A binder for this site had to suit a surface of mixed chemistry, where charged arginines and polar amides lay beside leucine and isoleucine side chains. Greasy groups gain from burial, whereas polar groups pay for leaving water unless they find a partner. The target was a VapC family toxin of a type II toxin-antitoxin system from Catalimonadaceae, and the binder was a helical miniprotein of 74 residues. All structures and outcomes described here came from computation, and none was measured in an experiment.

Target sequence: MIDSNIVIYGSQAGYQYLRDYLGKQNIAISKVTLIEVLGYHLLKENEKIRLGQILSTCHQFTIDDVIIQKSIDLKQQKKMSLGDAIIAATALHYQRLLVTANTSDFSWISDLQIHNPIH

Starting binder: NEEEEEEERKRRLREELEELFLELSQVFAEAGDSRLMWAFSSAYDEVVEESPDEEEARRRLRRAYERLLERLRQ

Modelled complex:
Amino acid sequence: MIDSNIVIYGSQAGYQYLRDYLGKQNIAISKVTLIEVLGYHLLKENEKIRLGQILSTCHQFTIDDVIIQKSIDLKQQKKMSLGDAIIAATALHYQRLLVTANTSDFSWISDLQIHNPIH
Amino acid sequence: NEEEEEEERKRRLREELEELFLELSQVFAEAGDSRLMWAFSSAYDEVVEESPDEEEARRRLRRAYERLLERLRQ
């Protein structure tokens, strides 16, 4: 499972090694990632189309009541953003490796498996 | 200098090729194949990096597309 920064980096020049890593596996996202990536007000039209194409090929986890409850529990334990809470809760619930460049935001969560693919 | 010329060449190629890339990549988006989508995006960046001009870049991008399309059919 990837976060929004990994989607953005994977769409950028100079991150071919990251695209090669992502291309070896099935990719999942939370639906919150759609908001975080496609909701950026400075996106150019072609960037929005490209990112939309990428995101449409990913498996997309919904934010249901189970994910909401897990997100609440996480936010009560430590200060974290709404997006990070939903992403971590989703990865925990579906037992997915969380692939992120920002491991320090998630490393306190003992049952969460984390990998940073950024060199 | 050479670095500035290289970056300008890449910028022009990306501007010229972006519409073609988006048209071809839509096939992989509709197939829902994330592995091929990432592979085609990687091939696009490689074409921009390595091609000397637009004509060669378009030819290489279509070849990369055809190779990946074969994998989709298997």
């Amino acid at each position: 499972m990837i976060d929004s920064n990994i989607v953005i980096y994977g769409s950028q020049a100079g991150y071919q090694y990251l695209r090669d890593y992502l291309g070896k596996q099935n990719i999942a996202i939370s639906k919150v990632t759609l908001i975080e990536v496609l909701g950026y007000h400075l996106l150019k039209e072609n960037e929005k189309i490209r990112l939309g194409q990428i995101l449409s090929t990913c498996h997309q986890f919904t934010i249901d009541d189970v994910i909401i409850q897990k997100s609440i529990d996480l936010k009560q334990q430590k200060k974290m953003s709404l997006g990070d809470a939903i992403i971590a809760a989703t990865a925990l619930h579906y037992q997915r490796l969380l692939v992120t460049a920002n491991t320090s935001d998630f490393s306190w969560i003992s049952d969460l498996q984390i990998h940073n693919p950024i060199h | 200098n050479e670095e500035e010329e290289e970056e300008e060449r890449k910028r022009r190629l990306r501007e010229e090729l972006e519409e073609l890339f988006l048209e071809l990549s839509q096939v992989f988006a509709e197939a829902g194949d994330s592995r091929l989508m990432w592979a085609f995006s990687s091939a696009y960046d490689e074409v921009v990096e390595e091609s000397p001009d637009e004509e060669e870049a378009r030819r290489r991008l279509r070849r990369a597309y055809e190779r990946l399309l074969e994998r989709l059919r298997q």

At the start, the binder's first helix ran past the target's Asn46, Ile49, Arg50 and Gln53. Its second helix reached target Gln16, Arg19 and Gly23, along with Ile54 and Thr57. Each design was made from the running best and compared with it, and edits always refer to binder positions.

Ser34→Leu ranked far worse than the starting design. The serine, on the second helix, had rested against the target's Thr57, and with leucine there the complex could not be placed reliably. A larger, branched side chain may have been too much for the space, although that is an inference with no dependable contacts to check it against.

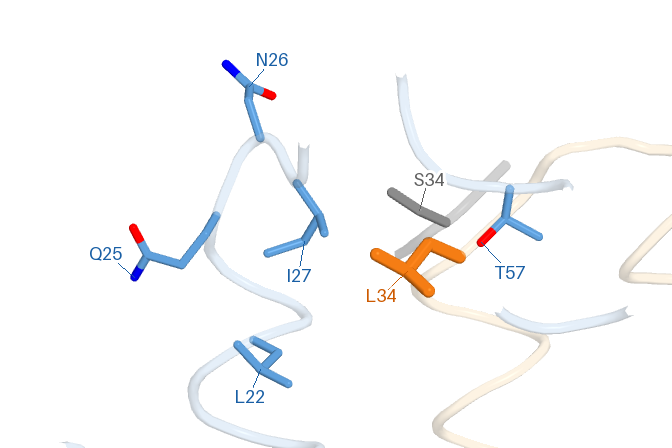
Ser34→Leu near target Ile27 and Thr57, with the old side chain in gray, the new one in orange and target residues in blue. Here and below, any dashes link polar atoms that lie close in one sampled model; a bond that most other predictions lack is treated as absent in the text.

Ser25→Tyr was strongly disfavored by the calculation. From the first helix, the serine had made a hydrogen bond to target Gln53, whereas the tyrosine design had no trustworthy binding geometry. Tyrosine also carries a hydroxyl, but at the far end of a bulky ring, so it probably could not stand in for serine at such close range.

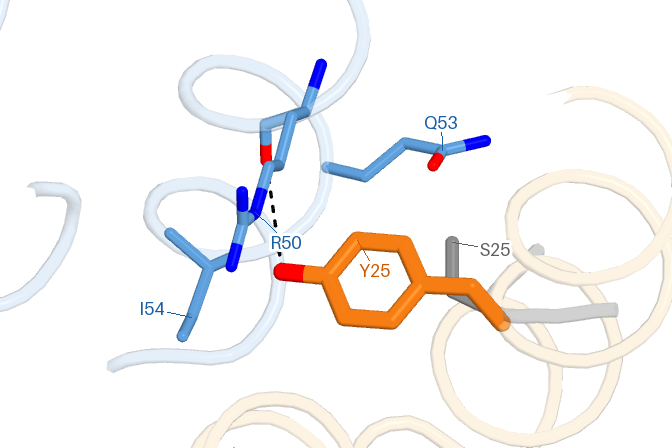
Ser25→Tyr beside target Arg50, Gln53 and Ile54.

With Arg35→Ile, predicted affinity was lower. The arginine had lain along target Gly23 and Gln25, and isoleucine kept those contacts while adding Asn26. Elsewhere, binder Ser34 and Glu46 gained hydrogen bonds, but binder Glu18 lost touch with target Asn46, and binder Ser42 and Asp45 no longer nestled against target Arg19. This polar stretch of the target plausibly offered little reward for a hydrocarbon side chain.

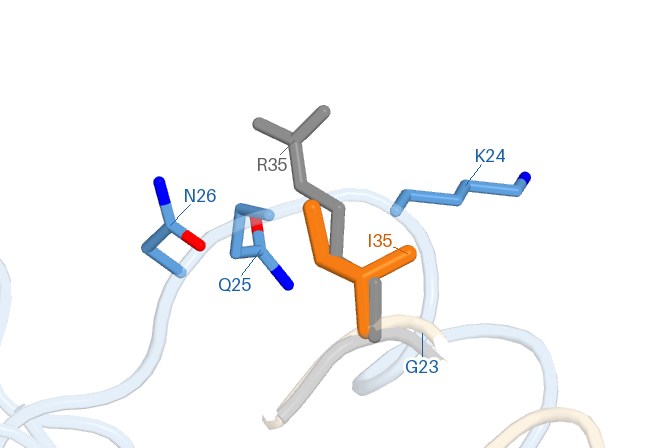
Arg35→Ile alongside target Gly23, Gln25 and Asn26.

Glu46→Gln ranked about level with the starting design. The glutamate had only grazed target Gln16, and the neutral amide formed a hydrogen bond to it, while binder Ser34 picked up contacts with target Ile27. An exposed hydrogen bond often gains little, because water could have satisfied both partners. The starting design remained the running best.

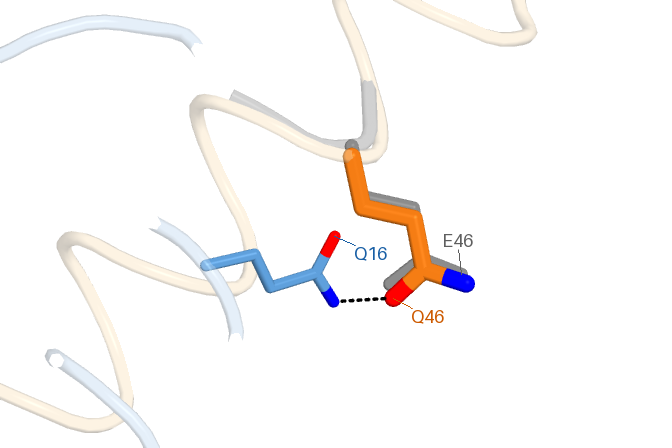
Glu46→Gln next to target Gln16.

Tyr44→Gln was favored by the calculation and became the running best. The tyrosine, on the second helix, had made only marginal contact with target Arg50, whereas glutamine hydrogen-bonded to it. Binder Glu18 also gained a salt bridge to that arginine, and binder Ser41 a hydrogen bond to target Arg19. Against this, binder Arg14 came near the like charge of Arg19, and binder Ser42 and Asp45 lost their close fit against it. A flexible amide can accept a hydrogen bond from arginine, and the likely benefit was a better set of polar partners around Arg50.

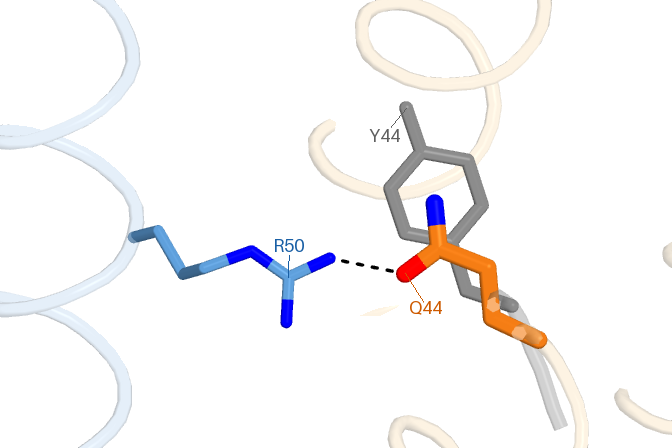
Tyr44→Gln facing target Arg50.

Glu7→Arg left predicted affinity essentially unchanged and was not kept. Neither side chain made a persistent contact with the target from this early part of the first helix, which would explain why even a reversal of charge went unnoticed.

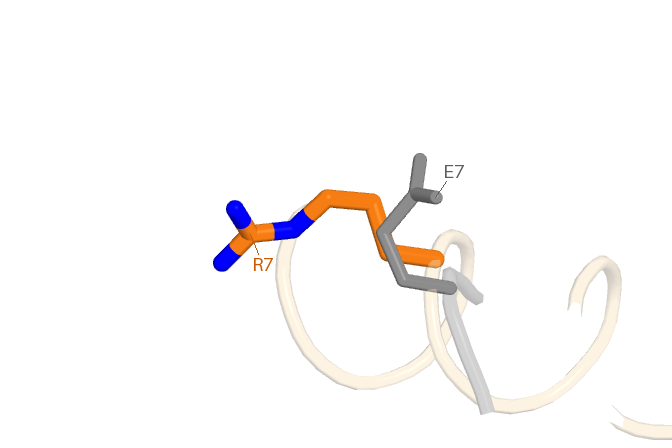
Glu7→Arg, with no target residue near enough to be drawn.

The Ala29→His design was expected to be a much weaker binder. Alanine's methyl group had sat against target Gln53, and once an imidazole ring took its place, the modelled arrangement of the two proteins became uncertain. As with binder Ser25, one helical turn away, the result suggested that the first helix passed too close to the target here to accommodate a ring.

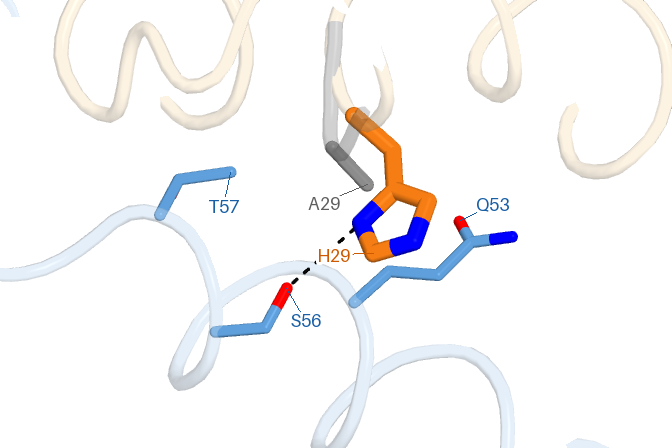
Ala29→His near target Gln53, Ser56 and Thr57.

Ser41→Leu raised predicted affinity and joined Gln44 in the running best. The serine had hydrogen-bonded to target Arg19 and Arg50. Leucine gave up those bonds and settled against Arg19 and the target's Ile54. Binder Ser42 lost a hydrogen bond to target Gln16 and binder Asp45 lost contact with the same residue, while binder Arg14 was no longer close to the positive charge of Arg19. Arginine has a hydrocarbon stem beneath its charged tip, so covering that stem together with an isoleucine may have been worth more than the serine's polar contacts.

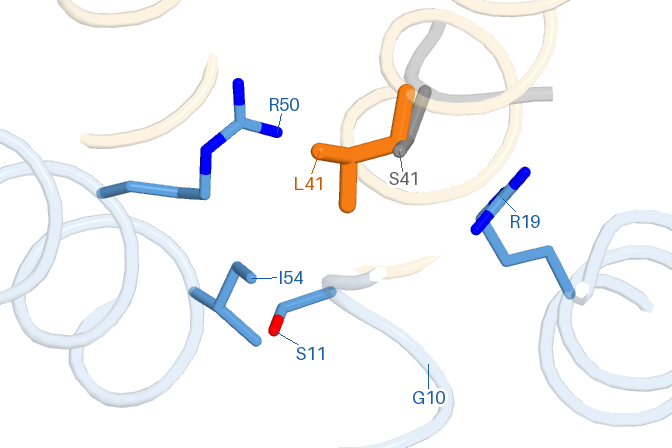
Ser41→Leu among target Arg19, Arg50 and Ile54.

Trp38→Glu ranked far below the running best. From the second helix, the tryptophan had spread across target Gly10, Arg19, Leu22, Gly23, Ile27 and Ile54, and the glutamate design yielded no credible docking arrangement. A nearby arginine might seem to invite an acid, but most of this patch was nonpolar. Stripping water from a carboxylate in such surroundings was probably too costly.

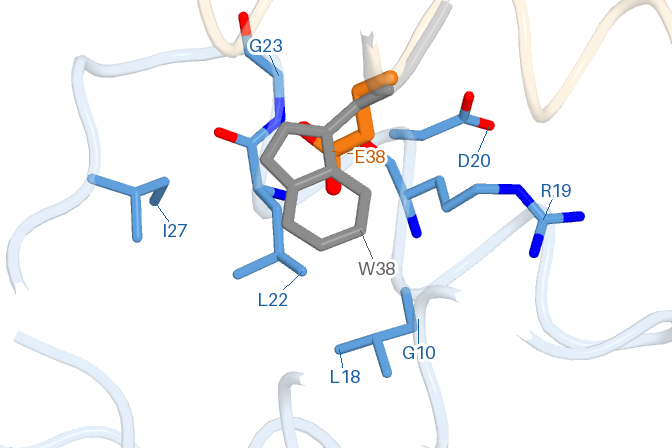
Trp38→Glu, laid onto the earlier design's pose, with target Gly10, Arg19, Leu22, Gly23 and Ile27.

The calculation was indifferent to Ser42→Glu, and the serine stayed. It had touched target Gln16 and hydrogen-bonded to target Arg19. Glutamate kept the contact with Gln16, added a hydrogen bond to it and formed a salt bridge with Arg19. The contacts looked richer, but the cost of desolvating and ordering a long, charged side chain may have cancelled their value.

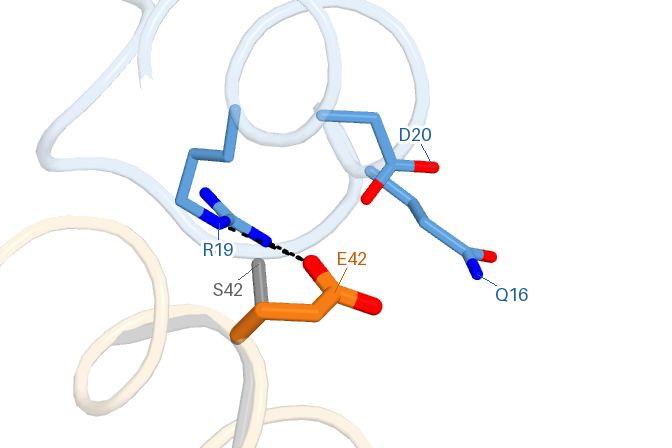
Ser42→Glu beside target Gln16, Arg19 and Asp20.

Leu22→Ala lowered predicted affinity sharply. This binder leucine, on the first helix, had fitted against target Asn46, Ile49 and Arg50. Alanine lost all of that side-chain contact and retained only the backbone-mediated hydrogen bond with target Gln53. Binder Phe21 also parted from Arg50, and a new hydrogen bond from binder Ser34 to the backbone of target Ile27 did not make up the difference. The leucine appeared to be a hydrophobic anchor whose space a methyl group could not fill.

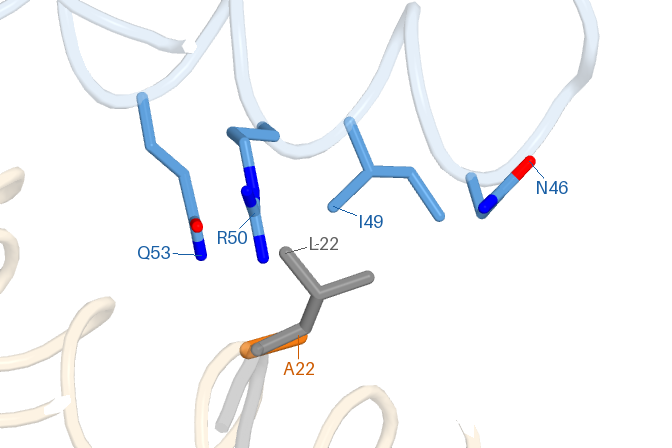
Leu22→Ala opposite target Asn46, Ile49, Arg50 and Gln53.

Leu22→Val was also disfavored, though less severely than alanine. Valine preserved contact with target Ile49 and Arg50, along with the hydrogen bond to Gln53, but fell short of Asn46. Binder Glu18 gained close contact with Arg50, while binder Gln44 lost its hydrogen bond to it, and binder Ser34 and Trp38 lost contact with target Ile27 and Gly23, respectively. The order of leucine, then valine, then alanine suggested that nonpolar reach mattered here, so leucine was retained.

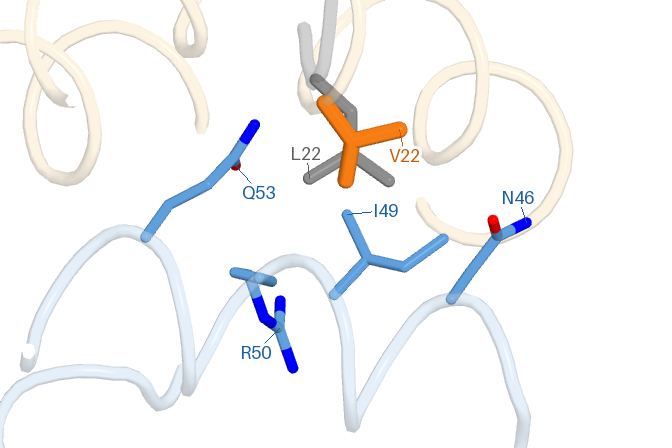
Leu22→Val opposite target Asn46, Ile49, Arg50 and Gln53.

Trp38→Leu gave a design expected to be a stronger binder, and it became the running best, carrying Leu41 and Gln44 with it. Leucine touched target Arg19, Leu22 and Ile27 but gave up tryptophan's contacts with Gly10, Gly23 and Ile54. Meanwhile, binder Arg35 gained a hydrogen bond to the backbone of target Gly23. A smaller hydrophobic group may have let the helix seat more comfortably. Read alongside the glutamate result, this implied that position 38 needed nonpolar character more than sheer size.

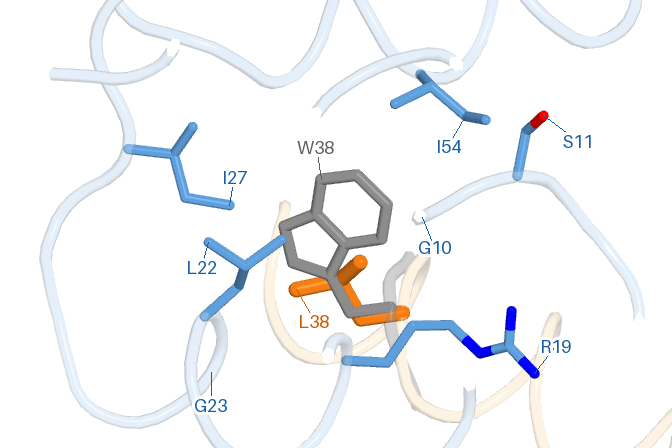
Trp38→Leu with target Gly10, Arg19, Leu22, Gly23, Ile27 and Ile54.

For Glu18→Leu, predicted affinity fell far below that of the running best. The glutamate, on the first helix, had leaned on target Asn46 and formed a salt bridge with target Arg50. Leucine kept the former contact but could not supply the charge. Binder Gln44 also lost its hydrogen bond to Arg50, and binder Glu46 its hydrogen bond to target Gln16. The glutamate may therefore have helped hold the arginine where the glutamine could reach it.

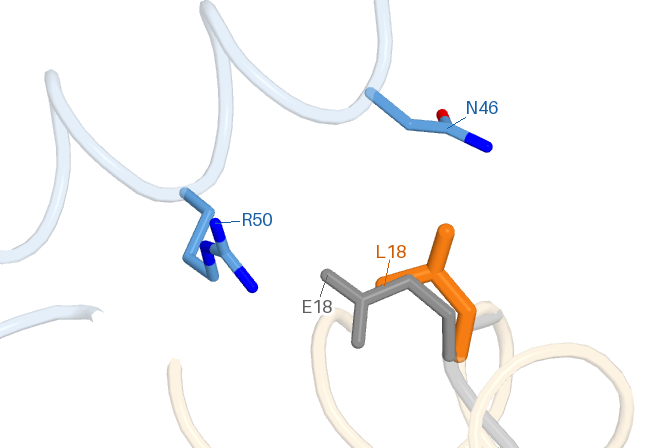
Glu18→Leu near target Asn46 and Arg50.

Gln26→Ala ranked about the same as the running best and was not carried forward. The glutamine had hydrogen-bonded to target Gln53, which alanine only brushed. That bond seemed dispensable, perhaps because binder positions 22 and 25 already offered Gln53 other partners.

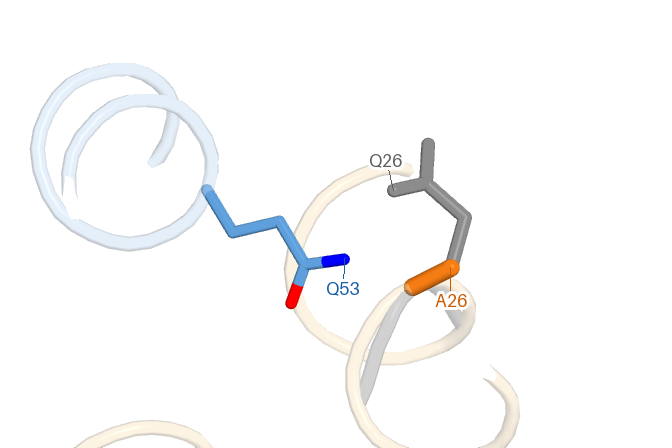
Gln26→Ala next to target Gln53.

Glu18→Ile was disfavored by the calculation, though by less than leucine had been. Isoleucine likewise kept contact with target Asn46 while losing the salt bridge to Arg50, and the hydrogen bond from binder Gln44 disappeared again. Both hydrophobic replacements thus pointed to the value of the carboxylate. The contacts did not clearly explain why isoleucine cost less.

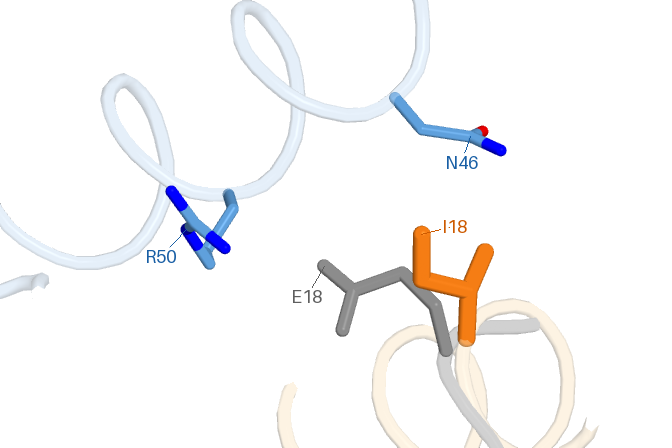
Glu18→Ile near target Asn46 and Arg50.

The best design overall carried Trp38→Leu + Ser41→Leu + Tyr44→Gln, all on the second helix. It ranked far better than the starting design, and its interface was modelled with confidence.

Final binder: NEEEEEEERKRRLREELEELFLELSQVFAEAGDSRLMLAFLSAQDEVVEESPDEEEARRRLRRAYERLLERLRQ

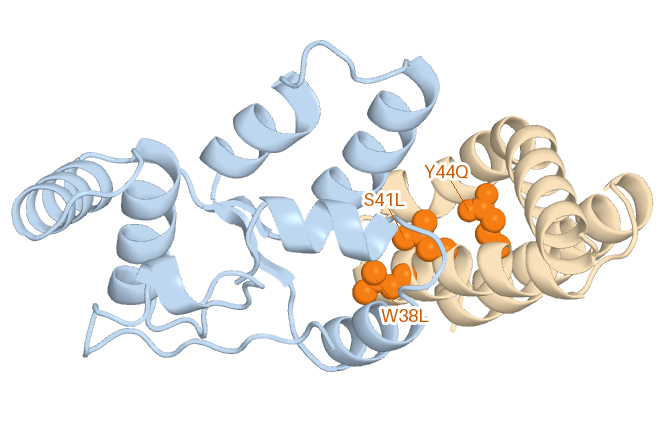
The final complex, with the target in pale blue, the binder in pale orange and the side chains that differ from the start as orange spheres.

For this target, the predictions favored a hydrophobic center of moderate-sized side chains. Binder leucines at 38 and 41 together covered target Arg19, Leu22, Ile27 and Ile54, while binder Leu22 anchored the first helix against target Asn46, Ile49 and Arg50. Binder Met37 lay against target Gln53, Ile54 and Thr57, but was never varied. The calculation also preferred polar partners for target Arg50, namely glutamate at binder position 18 and glutamine at 44, and it favored arginine over isoleucine at 35, beside target Gly23.

The changes to avoid, according to the predictions, were bulky replacements for the small binder residues at 25, 29 and 34, a negative charge at 38, a shorter side chain at 22 and a hydrophobic one at 18. The edits tried at binder positions 7, 26, 42 and 46 made little computed difference, so an extra hydrogen bond or salt bridge was not by itself a reason to expect tighter binding.